# Nanobody design against a Lachnospiraceae WYL domain-containing protein

The target is a WYL domain-containing protein from Lachnospiraceae.

Target sequence: MRTLSIAEQRNSKLHSVAEARKKWEQAKYTQKIIRVKLLCKSSIKAKCEEYLNGEIVEEYEGGEFLYEMNVPENEHFWYGTILAFADQAIVIEPPDLVERICLNCNQTLKQYEEV

Starting nanobody, numbered sequentially rather than by an antibody scheme: QVQLVESGGGLVQAGGSLRLSCAASGFTSSSNYMHWYRQAPGKEREWVAAINSGTGSTHYADSVKGRFTISRDNAKNTVYLQMNSLKPEDTAVYYCNVILYDPSRGVRNYWGQGTQVTVSS

In silico complex, binder last:
Amino acid sequence: MRTLSIAEQRNSKLHSVAEARKKWEQAKYTQKIIRVKLLCKSSIKAKCEEYLNGEIVEEYEGGEFLYEMNVPENEHFWYGTILAFADQAIVIEPPDLVERICLNCNQTLKQYEEV
Amino acid sequence: QVQLVESGGGLVQAGGSLRLSCAASGFTSSSNYMHWYRQAPGKEREWVAAINSGTGSTHYADSVKGRFTISRDNAKNTVYLQMNSLKPEDTAVYYCNVILYDPSRGVRNYWGQGTQVTVSS
């Protein structure tokens, strides 16, 4: 029965960590980029500029504005920020994101409807 | 219960006009945005225009601003898209859309069947 030396054990761990880090980085880079378009109330203009990395592409009379950003599809920060806007923003593109938000809202509401 | 039916599509030469209709039924349209989307072959569905049923506020994608006009006839529960100065790149299936909250169903995203618009050069 062959026993690994301390150096061999240390080297094996280093390869495993390096491979895990490389795989994580590769998965991050292969995530689909989507263009998200929001119709927003004026109350969140400063928040969009502060917390998101897109731009205002139209401003409408009454203070509503159209906001665009290009983001990794499954990144949590921008998605959580949109949810925190609550009724101050409506996703209009892409339609798949609209469906995702509707599903989340329905599932979340279900948790609070049970006794 | 909720139903959206588009009509008014067809073949038109570049520079021409079409008026699309979306007849809506099964809900009260007092506070909802109603939208037009379009999808060209091989492309993702894209937003075109919106109208707020309560305030009458209208919003347009940059690609159609100044050429398209969204409007609403509350008595008929119908939304229109007047398309002027049509270009070949406007060729797509046009869809009517609304998102509604229903206490028994939750938030639902409703689509019509679509109407084909073809603009020849």
């Amino acid at each position: 029965m062959r026993t690994l030396s301390i150096a061999e054990q240390r080297n094996s761990k280093l390869h495993s960590v390096a491979e895990a880090r490389k795989k994580w980085e590769q998965a991050k880079y292969t995530q689909k980029i989507i263009r998200v378009k929001l119709l927003c109330k004026s109350s969140i203009k400063a928040k969009c500029e502060e917390y998101l990395n897109g731009e205002i592409v139209e401003e409408y009379e009454g203070g509503e504005f159209l906001y665009e950003m290009n983001v990794p599809e499954n990144e949590h920060f921008w998605y959580g920020t949109i949810l925190a806007f609550a009724d101050q923003a409506i996703v209009i593109e892409p339609p798949d994101l609209v469906e995702r938000i509707c599903l989340n809202c329905n599932q979340t509401l279900k948790q609070y409807e049970e006794v | 219960q909720v139903q959206l039916v588009e009509s008014g599509g067809g073949l038109v030469q570049a520079g021409g006009s079409l008026r699309l209709s979306c007849a809506a039924s099964g809900f009260t349209s007092s506070s909802n945005y109603m939208h037009w989307y379009r999808q060209a072959p091989g492309k993702e569905r894209e937003w075109v225009a919106a109208i707020n049923s309560g305030t009458g506020s209208t919003h347009y994608a940059d690609s159609v601003k100044g050429r398209f006009t969204i409007s609403r006839d509350n008595a008929k529960n119908t939304v229109y898209l007047q398309m002027n100065s049509l270009k070949p790149e406007d060729t797509a299936v046009y869809y009517c859309n609304v998102i509604l909250y229903d206490p028994s169903r939750g938030v639902r995203n409703y689509w019509g069947q679509g109407t084909q618009v073809t603009v020849s050069s």

All structures and binding effects described here are computed predictions, and none has been measured.

1. Mutating the binder's asparagine 109 to tyrosine, in CDR3, makes predicted binding much weaker. Asn109 lies against the target's Glu99 and hydrogen-bonds to it, whereas the tyrosine variant cannot be placed reliably on the target. The ring may be too large for a site that suits a short amide. The starting sequence remains the working design.

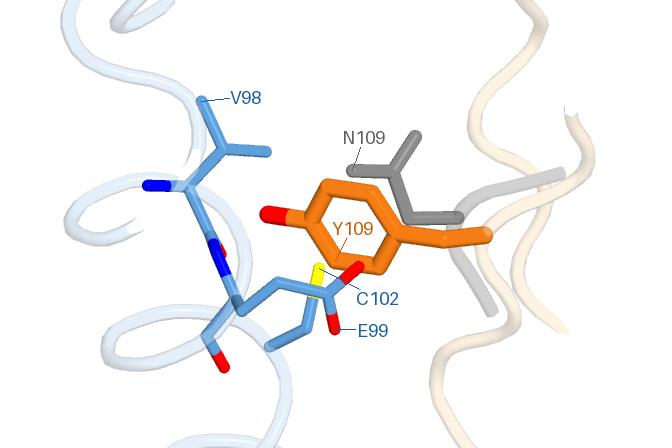
Asparagine 109 (gray) to tyrosine (orange), overlaid on the earlier pose, with target residues Val98, Glu99 and Cys102 in blue. In every panel, a dashed line is a polar contact in that particular model; a bond that most other predictions lack is treated as absent in the text.

2. Serine 57 to arginine, in CDR2, ranks lower than the working design. Ser57 only grazes the target's Glu64, while Arg57 forms a salt bridge with it and a hydrogen bond to the target backbone at Glu61. These contacts look favorable and do not explain the loss.

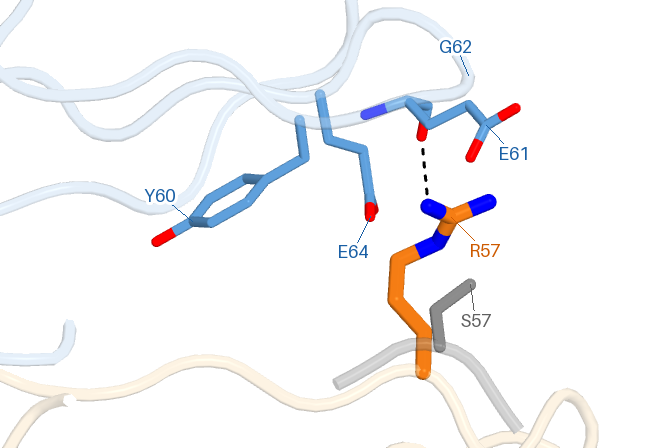
Serine 57 to arginine, with the target's Tyr60, Glu61, Gly62 and Glu64.

3. With histidine 59 changed to leucine in CDR2, the nanobody is expected to be a much weaker binder. His59 rests against the target's Leu39, Tyr60 and Glu64 and hydrogen-bonds to Glu64. The variant has no dependable bound pose, possibly because leucine offers neither a flat ring nor a partner for the carboxylate.

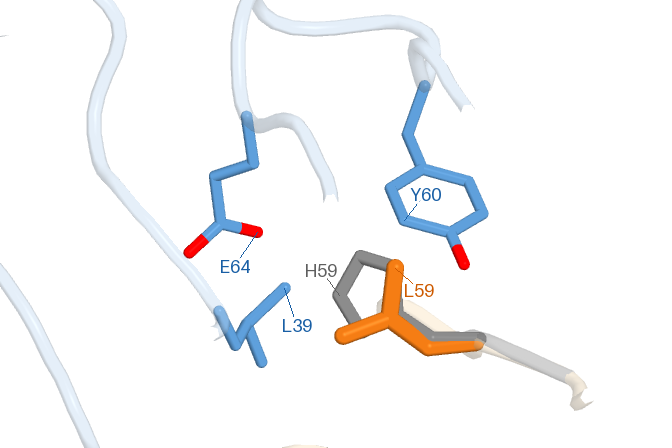
Histidine 59 to leucine, overlaid on the earlier pose beside the target's Leu39, Tyr60 and Glu64.

4. Histidine 35 to valine, in CDR1, is predicted to be harmful. His35 makes only marginal contact with the target's Ile92, yet the binding mode becomes uncertain without it. So light a contact does not account for the result, though the histidine may support neighboring binder side chains.

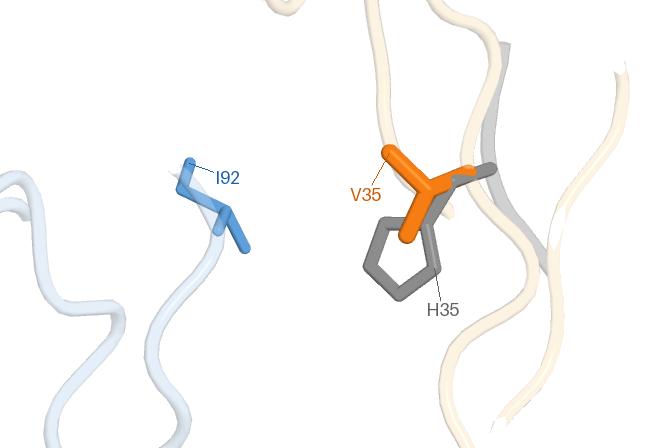
Histidine 35 to valine, near the target's Ile92.

5. Changing glycine 106 to serine in CDR3 leaves the design far less likely to bind, by the model. The binder's Gly106 just brushes the target's Asn106, and no convincing complex emerges with serine. The loop may need a backbone shape that glycine adopts more easily than other residues.

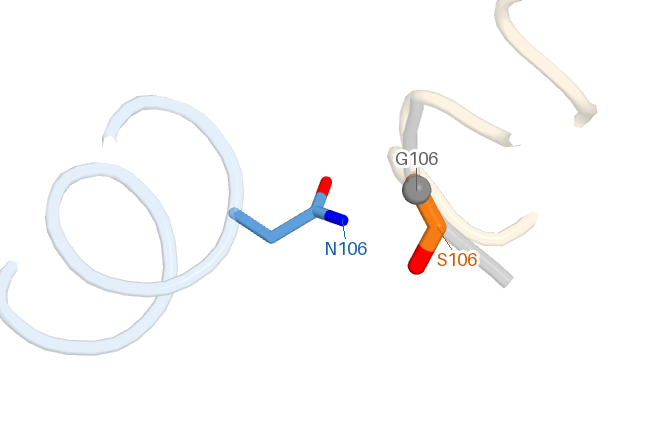
Glycine 106 to serine, near the target's Asn106.

6. Tyrosine 33 to asparagine, in CDR1, ranks far lower. Tyr33 covers the target's hydrophobic Leu39 and Ile90 and forms a hydrogen bond with Glu64. The variant's position on the target is unresolved. Asparagine is probably too short and polar to replace the ring's coverage of that patch.

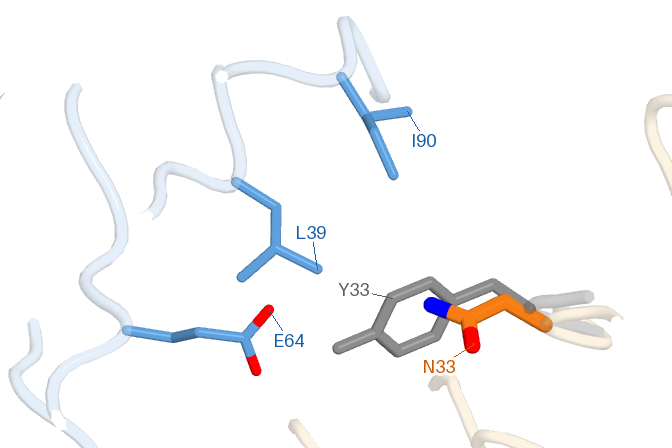
Tyrosine 33 to asparagine, overlaid on the earlier pose with the target's Leu39, Glu64 and Ile90.

7. Serine 57 to leucine is predicted to be harmless but no real help, so it is not carried forward. Like serine, leucine only skims the target's Glu64. The added hydrophobic bulk apparently finds little to bury at this edge of the interface.

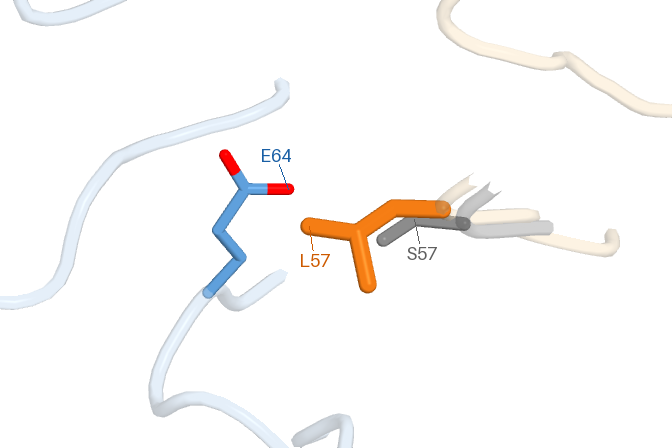
Serine 57 to leucine, beside the target's Glu64.

8. Mutating glycine 106 to arginine makes predicted binding much weaker. Glycine's light contact with the target's Asn106 gives way to a complex that the model cannot settle. Since small serine and long, charged arginine both fare badly, the difficulty may lie in having any side chain here.

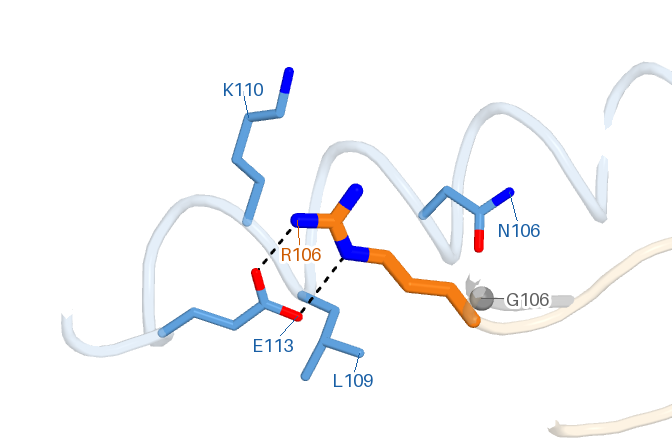
Glycine 106 to arginine, with the target's Asn106, Leu109, Lys110 and Glu113.

9. Asparagine 109 to aspartate is predicted to be very harmful. Asn109 hydrogen-bonds to the target's Glu99, while the variant yields no trustworthy pose. Aspartate is nearly the same size, but it replaces a hydrogen-bond donor with a negative charge, which probably repels the glutamate.

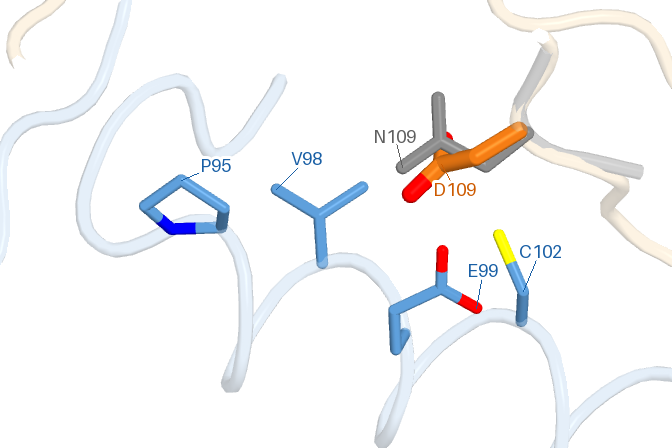
Asparagine 109 to aspartate, overlaid on the earlier pose with the target's Pro95, Val98, Glu99 and Cys102.

10. Histidine 59 to tryptophan ranks far below the working design. Histidine fits against the target's Leu39, Tyr60 and Glu64, but the tryptophan variant is not placed with any certainty. Tryptophan is also aromatic and can donate a hydrogen bond, so its bulk or the position of its donor is the likely problem.

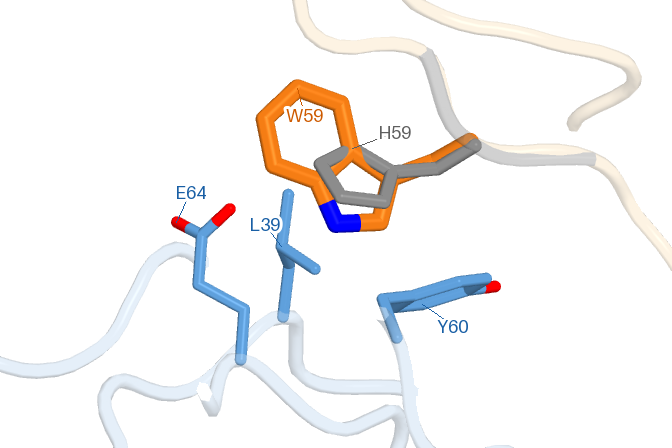
Histidine 59 to tryptophan, overlaid on the earlier pose with the target's Leu39, Tyr60 and Glu64.

11. Arginine 108 to asparagine, in CDR3, ranks higher and enters the working design. Neither residue makes consistent contact with the target, although the binder's Asp62, elsewhere in the interface, now lies against the target's Glu58. The contacts offer no clear explanation, and an indirect effect on loop shape is one possibility.

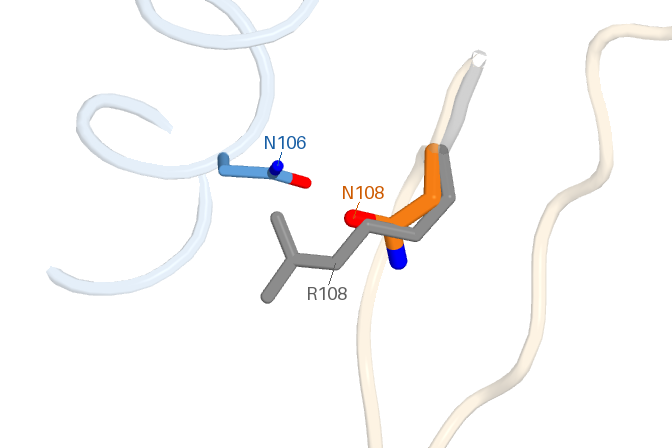
Arginine 108 to asparagine, with the target's Asn106.

12. With valine 107 mutated to asparagine in CDR3, the design is expected to be a far weaker binder. Val107 sits against the target's Cys102, and its backbone hydrogen-bonds to the target's Asn106. The variant has no well-defined binding mode, which suggests that a polar amide is poorly suited to this small nonpolar contact.

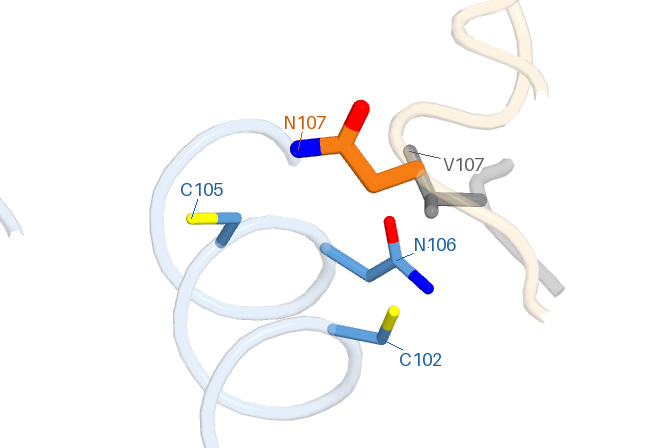
Valine 107 to asparagine, with the target's Cys102, Cys105 and Asn106.

13. Tyrosine 101 to threonine, in CDR3, weakens predicted binding. Tyr101 just reaches the target's Leu109, whereas threonine has no lasting target contact. Elsewhere, the binder's Tyr37 gains contact with the target's Pro95, and the binder's Asp62 loses its packing against the target's Glu58. The ring may matter for its reach or for supporting the loop.

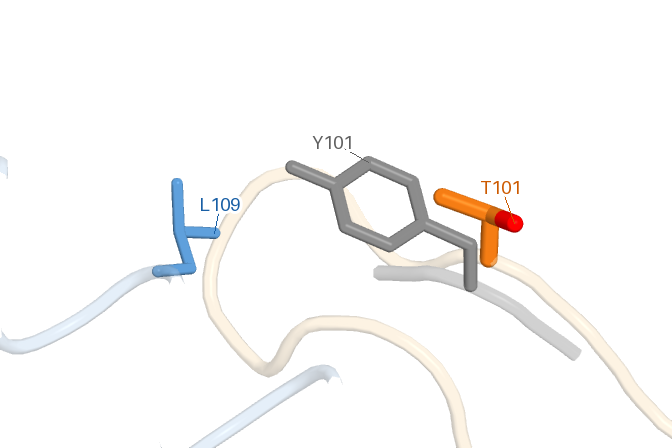
Tyrosine 101 to threonine, near the target's Leu109.

14. Changing histidine 59 to tyrosine strengthens predicted binding, and the mutation joins Asn108 in the working design. Tyr59 keeps the contacts with the target's Leu39, Tyr60 and Glu64, including the hydrogen bond to Glu64, while the binder's Asp62 stops packing against the target's Glu58. With the same partners as histidine, tyrosine may simply fit them better, offering the donor that leucine lacks on a ring narrower than tryptophan's.

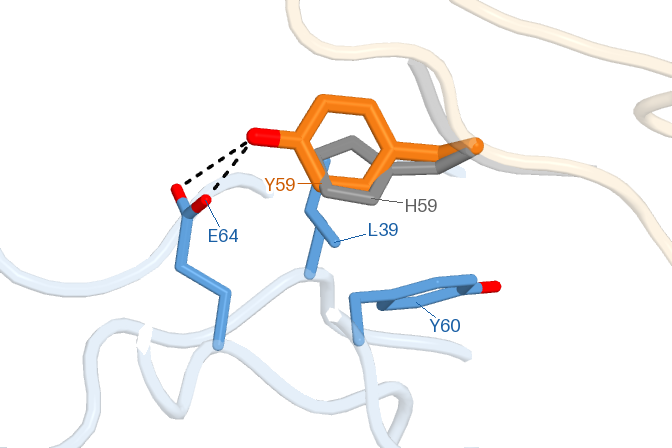
Histidine 59 to tyrosine, with the target's Leu39, Tyr60 and Glu64.

15. Arginine 105 to histidine, in CDR3, ranks about level with the working design and is not kept. Arg105 has no persistent contact with the target, and His105 only grazes the target's Asn106. Neither side chain appears to contribute much to the interface.

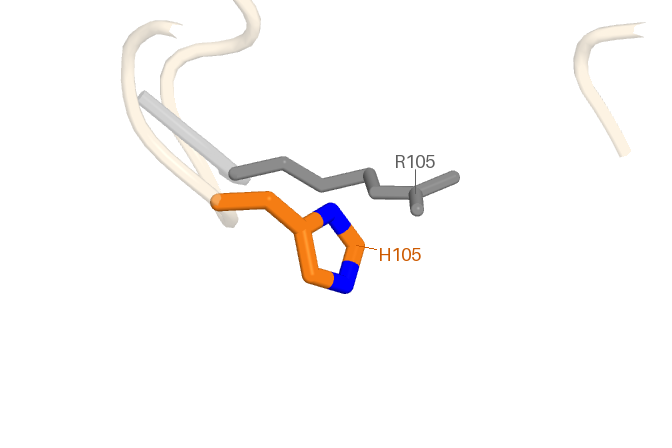
Arginine 105 to histidine, with no target residue near enough to draw.

16. Valine 107 to alanine leaves predicted binding essentially unchanged, and the working design retains valine. Alanine preserves both the contact with the target's Cys102 and the backbone hydrogen bond to the target's Asn106. The binder's Ile99 also comes to rest against Cys102, perhaps offsetting the lost bulk. Set beside the asparagine trial, this suggests that a compact nonpolar side chain is enough.

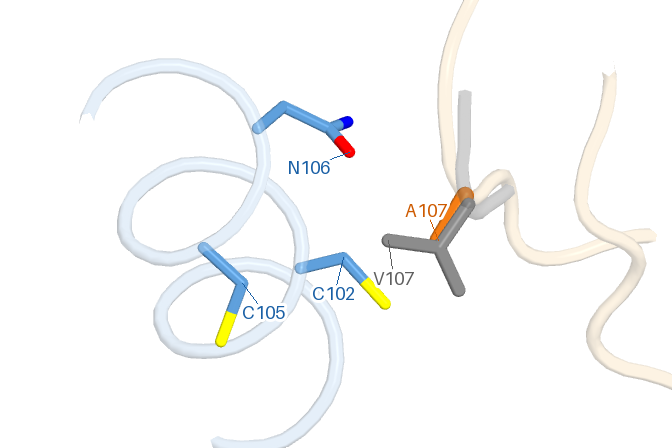
Valine 107 to alanine, with the target's Cys102, Cys105 and Asn106.

17. Mutating tyrosine 101 to leucine makes the design less likely to bind, by the model. As with threonine, the faint contact with the target's Leu109 disappears and nothing steady replaces it. A polar and a hydrophobic substitute both fall short, which hints that tyrosine's length or ring shape is what counts.

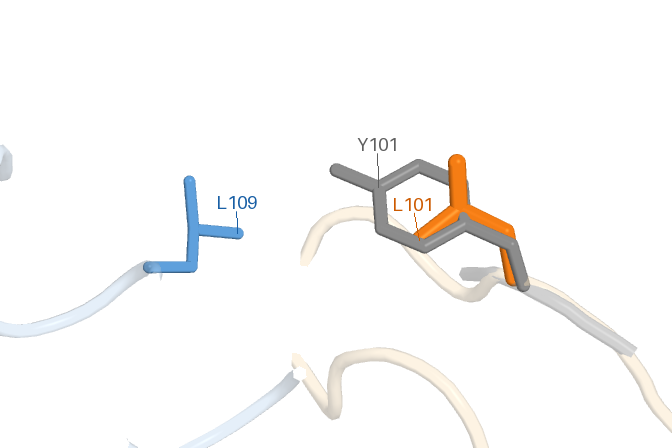
Tyrosine 101 to leucine, near the target's Leu109.

18. Isoleucine 99 to valine, in CDR3, is predicted to be helpful and is added to the working design. Ile99 presses against the target's Val98, while the shorter valine only brushes Val98 and Cys102. The binder's Asn109 now also packs against Val98. Removing one carbon may let the neighboring part of the loop settle closer to the target helix.

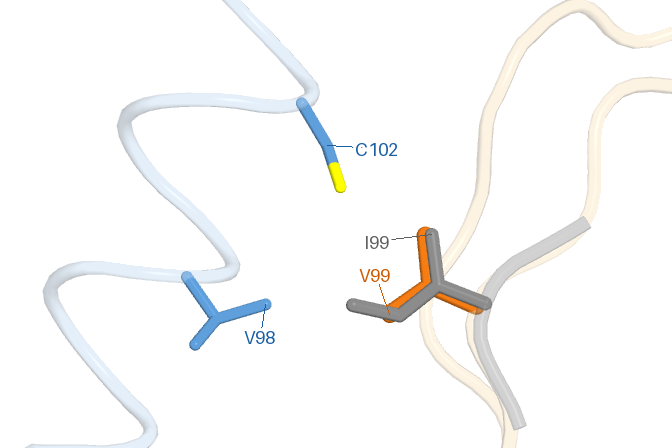
Isoleucine 99 to valine, with the target's Val98 and Cys102.

19. Arginine 105 to histidine, now tried alongside Val99, again makes no appreciable difference to predicted binding, so arginine stays. In this background both side chains make glancing contact with the target's Asn106, consistent with a peripheral position that tolerates either.

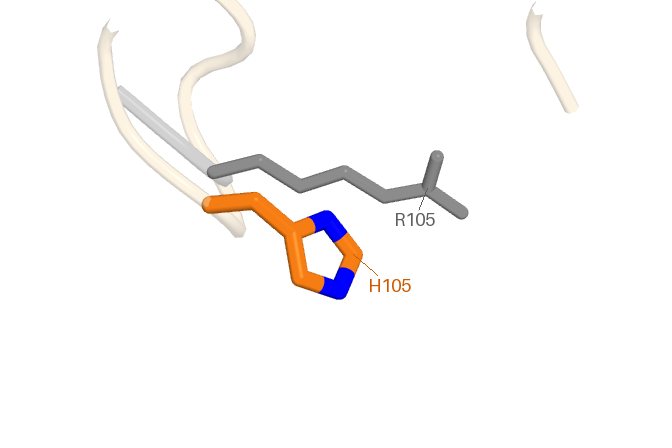
Arginine 105 to histidine, with no target residue close enough to be shown.

The best design combines histidine 59 to tyrosine, isoleucine 99 to valine and arginine 108 to asparagine. It ranks far higher than the starting nanobody, and its interface is predicted with confidence.

Final sequence: QVQLVESGGGLVQAGGSLRLSCAASGFTSSSNYMHWYRQAPGKEREWVAAINSGTGSTYYADSVKGRFTISRDNAKNTVYLQMNSLKPEDTAVYYCNVVLYDPSRGVNNYWGQGTQVTVSS

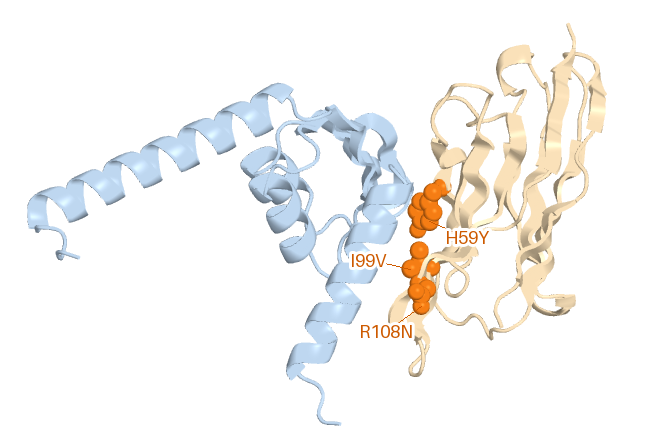
The whole final complex, with the target in pale blue, the binder in pale orange and the side chains that differ from the start as orange spheres.

On the target's strands, the predictions favor aromatic binder residues. Tyr33 covers the target's Leu39 and Ile90, although its initial hydrogen bond to Glu64 is absent from the final model. At binder position 59, a single ring able to hydrogen-bond to the target's Glu64 is preferred, with tyrosine ahead of histidine.

The nanobody framework also carries much of the modelled interface, though no trial tests these residues. Its Tyr37 and Trp47 meet the target's Ile92, and Trp47 also reaches Leu66 and Glu93. The binder's Arg45 and Trp111 rest on the target's Pro95, its Lys65 forms a salt bridge with the target's Glu58, and a backbone hydrogen bond links Tyr60 of the two chains.

Along the target's helix, the predictions favor compact CDR3 residues: valine at 99, glycine at 106, valine or alanine at 107, and asparagine at 109 to pair with the target's Glu99. They also prefer tyrosine at 101 and asparagine at 108, despite little or no direct contact. They argue against leucine or tryptophan at 59, asparagine at 33 or 107, a side chain at 106, and a bulky or acidic residue at 109. Binder positions 57 and 105 show no predicted gain from the mutations tried, and arginine at 57 is disfavored even though it adds a salt bridge.